# A nanobody against a BrnT family toxin

The target was a BrnT family toxin from Curvibacter, possibly a single domain of it. The site ran across several strands and their adjoining loops, with a helix near the C-terminus alongside. Nothing here was made or assayed, so all structures and binding outcomes are predictions.

Target sequence: MVELEYDLLKNEANIRDRGLSYEWVRQFDFESSLIWQDTRQHYSEARYIALGLIGSRAHVVVYAETDRGIRVISFRKANHREQRRYEQETQSRNG

Starting nanobody: QVQLVESGGGLVQAGGSLRLSCAASGRTDGLILMGWFRQAQGKEREFVATILLAPGITYYTNSVKGRFTISRDDATNTVYLQMNSLKPEDTAIYYCAAAPEHRGSLVPNEDYYDYWGQGTQVTVSS

Co-folded model of the target and the binder:
Amino acid sequence: MVELEYDLLKNEANIRDRGLSYEWVRQFDFESSLIWQDTRQHYSEARYIALGLIGSRAHVVVYAETDRGIRVISFRKANHREQRRYEQETQSRNG
Amino acid sequence: QVQLVESGGGLVQAGGSLRLSCAASGRTDGLILMGWFRQAQGKEREFVATILLAPGITYYTNSVKGRFTISRDDATNTVYLQMNSLKPEDTAIYYCAAAPEHRGSLVPNEDYYDYWGQGTQVTVSS
């Protein structure tokens, strides 16, 4: 079973600023996502970026692994470039 | 650089079991996807099973579902393939593979994997 962890204050801020609860990551389709390591900084633990779907809309989840699942670090809708990348990468897989 | 070493292969009678291990060493902190492929003599290498390490999602080729289980050891950088109810058709060289990214499908072709082991022979006698 994959457990979901996150900072409660960050989640409250994300709801206020973006209208997105970290709880919605439970609906995120990791299996069909593009996932790579976040190397933008030297983090104390490995961080991962997943670009994938909730329903029909692309979103981005930044997360770390825990013993029982994942910890959500950030969560937002994908921007235009990310949406295009997702569509291009998954359509070439189908071709 | 990542090095993968398979172990646990051997000769077994049909209906028997084997557990394959794949030990990863080197720069393993960025690995996201690990899996098993196999190649029988005279045939193309084929996908067997894969695990998306975080959050731990697995996928199997149809011919091994219910008989094989892929798992990981959180304390070591080791992935296992438990192979039960073995059949002569499972005879092959088994290869471990790993990647630092996931490209949107757990039914991967070999091009999705960056690192490969040298293989371990599994022979199932009738």

Numbering is sequential along each chain and follows no antibody scheme. At the start, the binder's CDR1 packed Ile32 against target Ile35, Trp36 and Tyr48. CDR2 lay against target Val2, Phe30, Ile35, Tyr63 and Glu65, and framework Arg72 formed a salt bridge with that glutamate. In CDR3, His102 and Gly104 made backbone hydrogen bonds with target Ile35 and Ser33. Each variant was built on, and compared with, the best design so far.

## CDR2 and the middle of CDR3

With p.Gly56Thr, binding to the target rose in the model. Neither residue made a steady contact, but neighbouring Pro55 gained packing against target Tyr63 and Ile70. Replacing a flexible glycine may have settled the loop. The swap was carried forward.

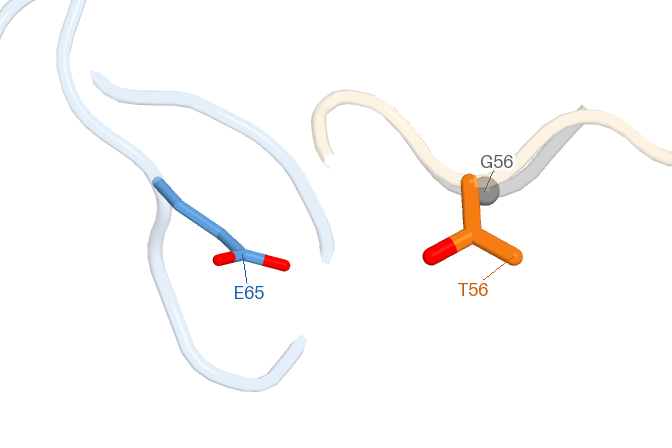
The p.Gly56Thr swap near target Glu65, with the old side chain gray, the new one orange and target residues blue. The close-ups each come from a single predicted structure, whose polar contacts are dashed; the text goes by what most predictions agree on, which may be fewer bonds.

For p.Arg103Glu + p.Gly104Thr, the predicted result was a large loss. Arg103 had hydrogen-bonded through its backbone to target Arg93, and Gly104 to target Ser33, but the variant could not be placed reliably. Either the charge reversal or the added bulk could have been responsible.

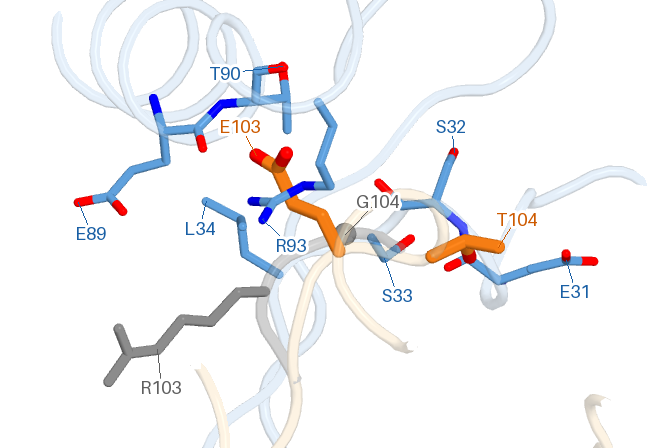
The p.Arg103Glu + p.Gly104Thr variant laid onto the earlier pose, near target Ser33, Glu89 and Arg93.

Predicted binding after p.Arg103Val was much weaker. Valine kept the backbone bond to target Arg93, so the contacts did not explain the drop. By inference, arginine's length or charge mattered.

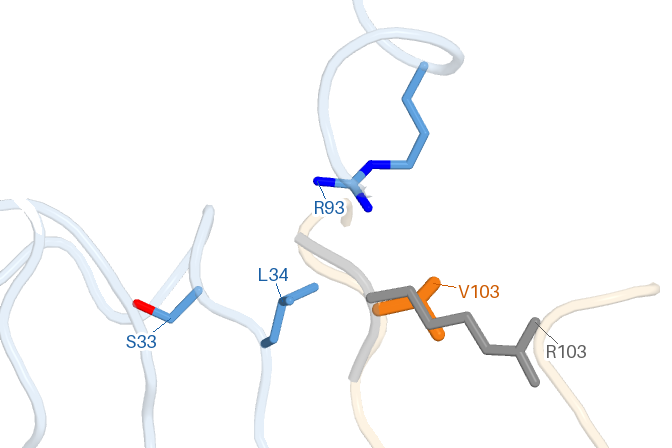
The p.Arg103Val swap with target Ser33, Leu34 and Arg93.

Binding after p.Ser105Gly was reduced, going by the prediction. Serine had only grazed target Glu31 and Arg93, and glycine similarly grazed target Glu31 and Ser32. With so little contact at stake, the cost may have come from a looser CDR3.

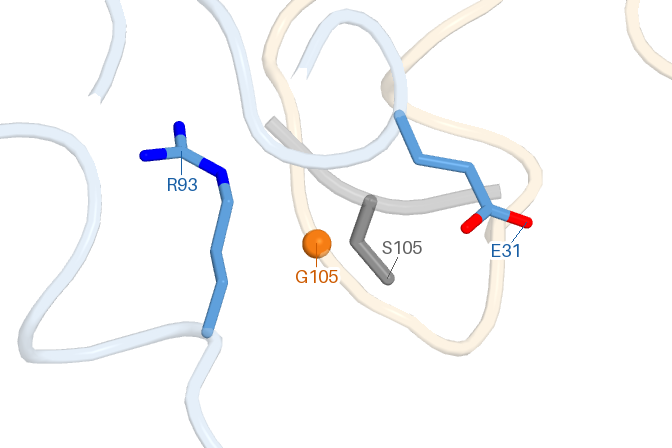
The p.Ser105Gly swap with target Glu31 and Arg93.

Next came p.Leu53Tyr + p.Pro55Ile, predicted to reduce binding sharply. Position 53 stayed marginal, while Ile55 kept proline's packing on target Val2, Phe30 and Ile70 but lost Tyr63. Binder Leu52, Ala54 and Ile57 also lost packing, despite a new hydrogen bond from Thr56 to target Glu65. Proline's ring may have been holding CDR2 in shape, though the tyrosine could share the blame.

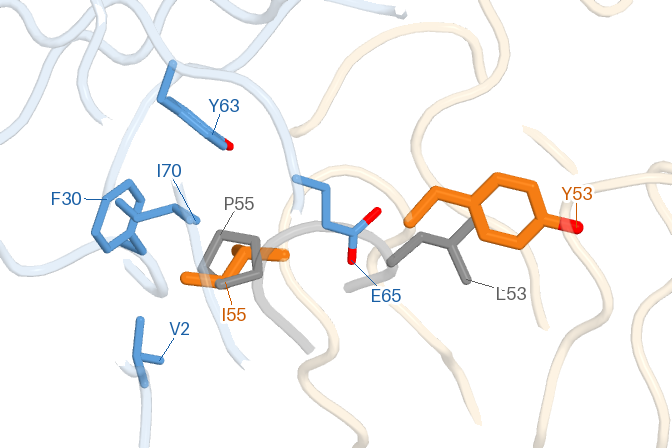
The p.Leu53Tyr + p.Pro55Ile swaps with target Val2, Phe30, Tyr63, Glu65 and Ile70.

## The loops along the target's strands

The p.Ala54Met + p.His102Arg variant performed far worse in the model than the best design so far. Both new residues kept their predecessors' contacts, Met54 with target Tyr48, Tyr63 and Glu65, and Arg102 with target Glu31 and Ile35. However, Gly104 lost its backbone bond to target Ser33, suggesting that one or both long side chains had shifted the fit.

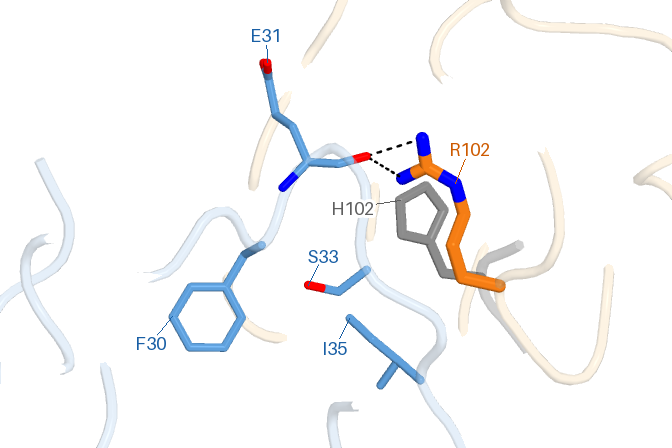
The p.His102Arg swap with target Phe30, Glu31, Ser33 and Ile35.

With p.Ala54Leu + p.His102Trp, modelled binding held steady. Leu54 added packing on target Tyr63 and Ile70, Trp102 kept histidine's contacts, and CDR3 reached target Thr90 and formed a salt bridge from Arg103 to target Glu89. Meanwhile Pro55 left target Ile70 and Leu106 left target Glu31, so gains and losses may have cancelled. The swaps were not kept.

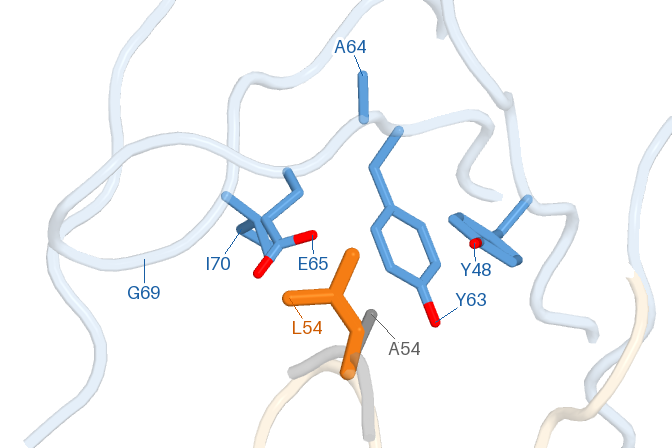
The p.Ala54Leu swap with target Tyr48, Tyr63, Glu65 and Ile70.

For p.Pro100Arg + p.His102Tyr, the prediction was parity with the best design so far. Arg100, like proline, only skimmed the strand around target Trp36. Tyr102 kept histidine's contacts and added packing on target Glu31, but binder Ile32 came off target Trp36. This pair was also set aside.

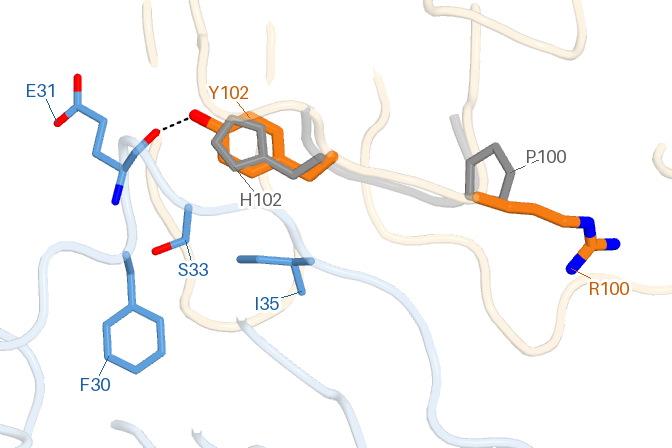
The p.Pro100Arg + p.His102Tyr swaps with target Phe30, Glu31, Ser33 and Ile35.

## CDR1 and the facing CDR3

Computed binding after p.Asp29Ser was about the same. Aspartate had only brushed target Gln37, and serine brushed target Gln37 and Tyr48. The charge at this peripheral position appeared dispensable, and the swap was not adopted.

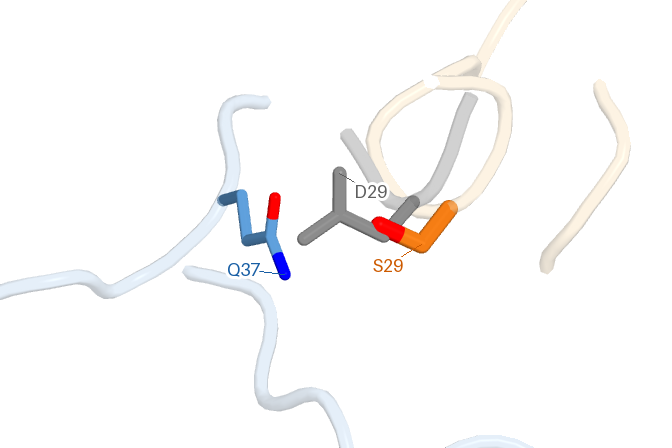
The p.Asp29Ser swap beside target Gln37.

Binding after p.Arg103Ile was greatly reduced in the prediction. Isoleucine packed against target Arg93 in place of the backbone hydrogen bond. As with valine, a branched hydrophobic residue seemed a poor substitute for a long, positive side chain within reach of target Glu89.

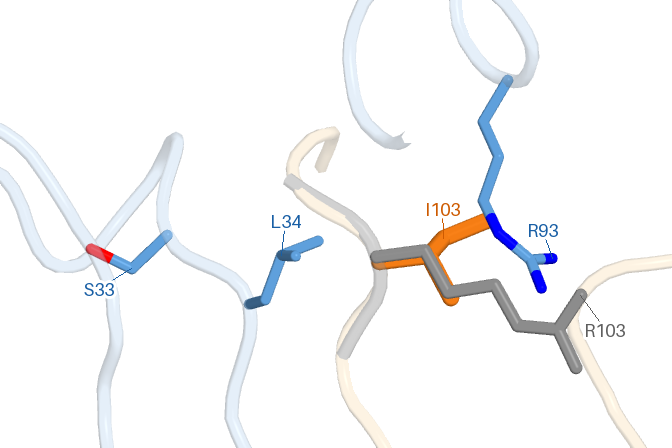
The p.Arg103Ile swap with target Ser33, Leu34 and Arg93.

The p.Pro55Ser + p.Arg103Tyr pair was predicted to weaken binding severely. It removed both the proline that packed on target Val2, Phe30, Tyr63 and Ile70 and the arginine beside target Arg93. No trustworthy pose emerged, so the two effects could not be separated.

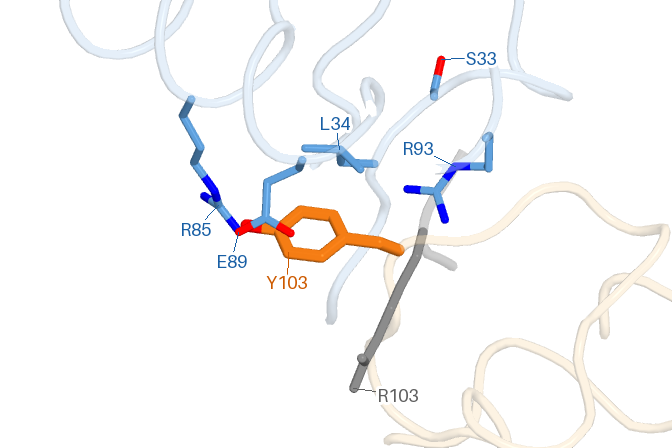
The p.Arg103Tyr swap laid onto the earlier pose, near target Leu34, Arg85, Glu89 and Arg93.

The p.Asp29Thr + p.Ile32Ser variant fared worse in the model than the best design so far. Binder Thr29 and Leu31 gained backbone bonds to target Gln37, but the new serine hardly reached target Ile35, Trp36 and Tyr48, where isoleucine had packed. Binder Ile57 also lost target Phe30. Giving up hydrophobic cover was the likeliest cost.

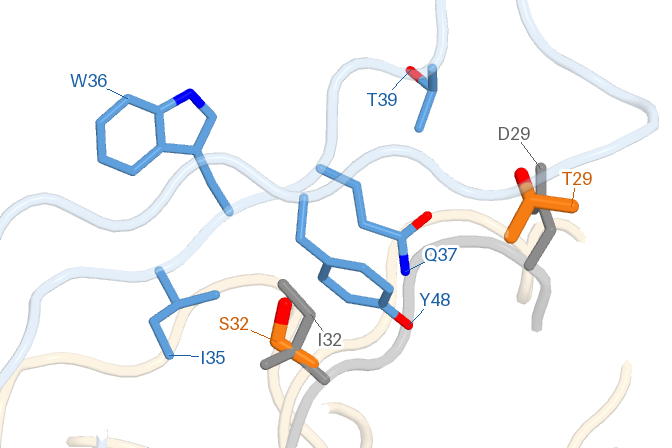
The p.Asp29Thr + p.Ile32Ser swaps with target Ile35, Trp36, Gln37 and Tyr48.

With p.Gly30Tyr + p.Leu52Pro, modelled binding dropped steeply. Gly30 had lain lightly against target Gln37 and Leu52 had packed on target Ile35, but the variant had no dependable placement. A bulky ring replacing glycine, or a proline constraining the backbone, could each have distorted a loop.

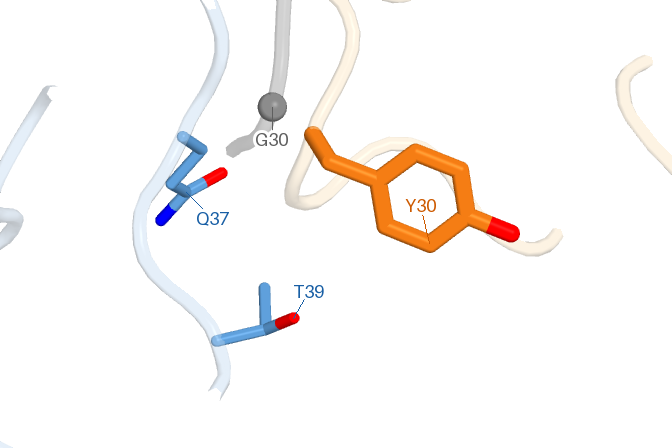
The p.Gly30Tyr swap with target Gln37 and Thr39.

For p.Asp29Asn + p.Ile32Pro, the predicted result was a loss. Asn29 gained a backbone bond to target Gln37 and packing on target Ala46, while Pro32 held target Tyr48 but gave up Ile35 and Trp36. Again, new contacts at the rim apparently failed to repay thinner packing at position 32.

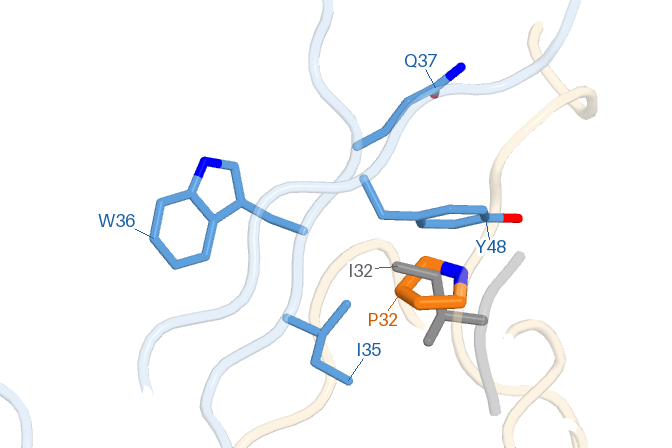
The p.Ile32Pro swap with target Ile35, Trp36, Gln37 and Tyr48.

Predicted binding after p.Ile32Val + p.Glu101Ile was stronger. Valine gave up target Ile35 but, unlike serine or proline, stayed packed on both Trp36 and Tyr48. Ile101 packed on target Leu34, whereas glutamate had only skirted the strand. Binder Asp29 and Leu31 gained backbone bonds to target Gln37, and Arg103 bridged to target Glu89. Trading an acid for a hydrophobic residue plausibly suited this surface, though neither swap was tested alone. Both were carried forward.

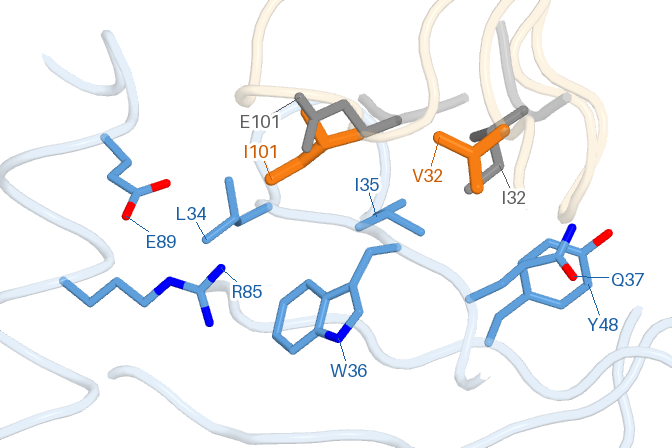
The p.Ile32Val + p.Glu101Ile swaps with target Leu34, Trp36, Tyr48 and Glu89.

## CDR2, CDR3 and the helix beside the sheet

Binding after p.Ala54Val + p.His102Phe was improved, as modelled. Val54 kept alanine's contacts and added packing on target Tyr63, although Pro55 lost target Ile70. Phe102 traded histidine's hydrogen bond to the target Glu31 backbone for packing on that residue, and kept both the packing and the backbone bond with target Ile35. Modest nonpolar additions seemed to fit where larger ones had not helped, but the credit belonged to the pair. Both swaps were kept.

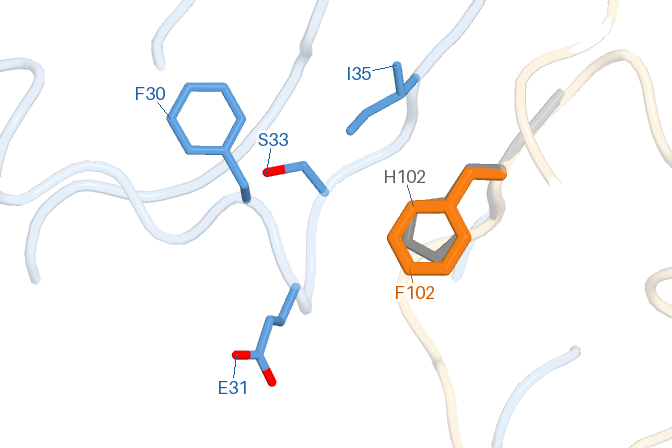
The p.His102Phe swap with target Phe30, Glu31, Ser33 and Ile35.

The p.Leu52Asn + p.Tyr112His pair was predicted to do little to binding. Asn52 lost most of leucine's contact with target Ile35, and His112 let go of target Ser92 and Arg93, which tyrosine had packed against while hydrogen-bonding to the latter's backbone. Compensation may have come from Ile57 packing on target Phe30 and Leu106 moving from target Glu31 to Thr90 and Gln91. The pair was not retained.

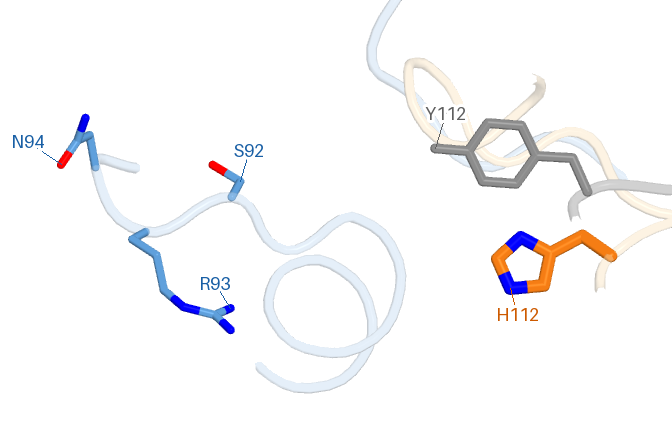
The p.Tyr112His swap with target Ser92, Arg93 and Asn94.

The p.Asp29Tyr + p.Gly104Asp variant performed worse in the model than the best design so far. Tyr29 went beyond aspartate's light touch, packing on target Thr39 and bonding to the target Asp38 backbone. Asp104 kept the bond to target Ser33 and added contacts with target Ser32 and Gln91. These gains left the loss unexplained, though an acid near target Glu31 may have been unfavorable.

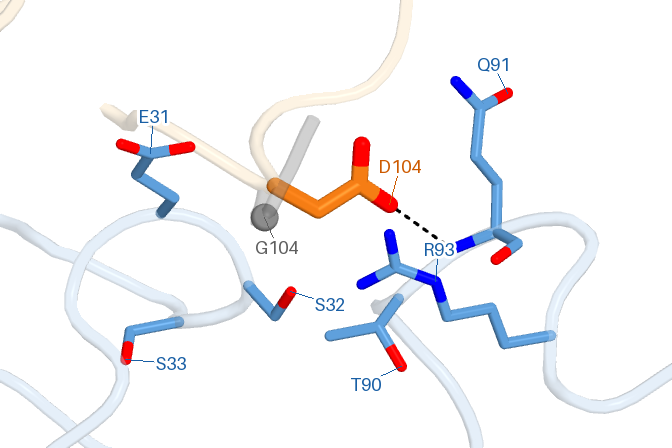
The p.Gly104Asp swap with target Glu31, Ser32, Ser33 and Gln91.

With p.Leu52His, modelled binding fell. Histidine still packed on target Ile35 and Ile57 gained target Phe30, but Pro55 lost target Val2. Since asparagine had been tolerated in a pair, the ring's shape nudging CDR2 seemed a likelier cause than polarity alone.

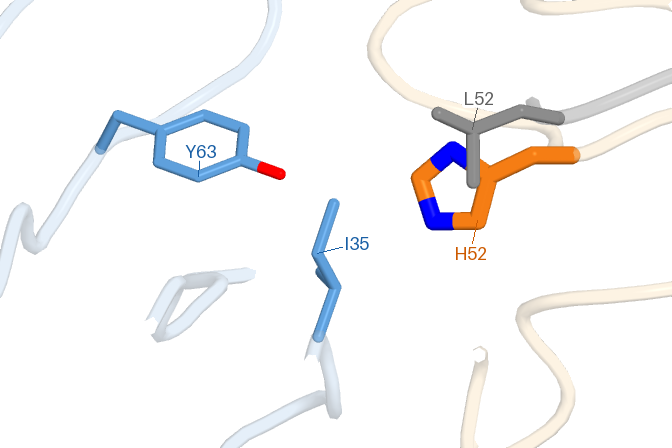
The p.Leu52His swap with target Ile35 and Tyr63.

## The interface as a whole

The best design overall carried p.Ile32Val + p.Ala54Val + p.Gly56Thr + p.Glu101Ile + p.His102Phe. It was predicted to bind far better than the starting nanobody, and its interface was modelled with confidence.

Final sequence: QVQLVESGGGLVQAGGSLRLSCAASGRTDGLVLMGWFRQAQGKEREFVATILLVPTITYYTNSVKGRFTISRDDATNTVYLQMNSLKPEDTAIYYCAAAPIFRGSLVPNEDYYDYWGQGTQVTVSS

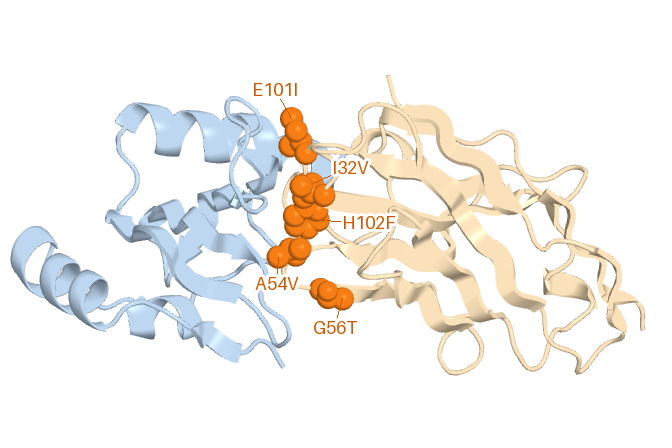
The whole final complex, with the target pale blue, the binder pale orange and side chains that differ from the start as orange spheres.

The predictions favored compact hydrophobic side chains against the target's strands: Val32 on target Trp36 and Tyr48, Leu52 on target Ile35, Val54 on target Tyr48, Tyr63 and Glu65, and Ile101 on target Leu34. They also favored Pro55 against target Val2, Phe30 and Tyr63, with threonine rather than glycine beside it at 56. Framework Arg72 paired with target Glu65, but was never varied.

In CDR3, the preferred arrangement was an aromatic Phe102 over target Glu31 and Ile35, Arg103 reaching target Glu89, and Gly104, with the backbones of 102 and 104 bonded to target Ile35 and Ser33. Tyr112 met the helix, though its loss was tolerated in one pair.

Above all, the predictions argued against replacing Arg103, since every variant lacking it fared far worse. Glycine at 105 and histidine at 52 were each disfavored alone. On the weaker evidence of paired swaps, a designer should also avoid replacing Pro55 or Gly104, putting serine or proline at 32, or combining methionine at 54 with arginine at 102.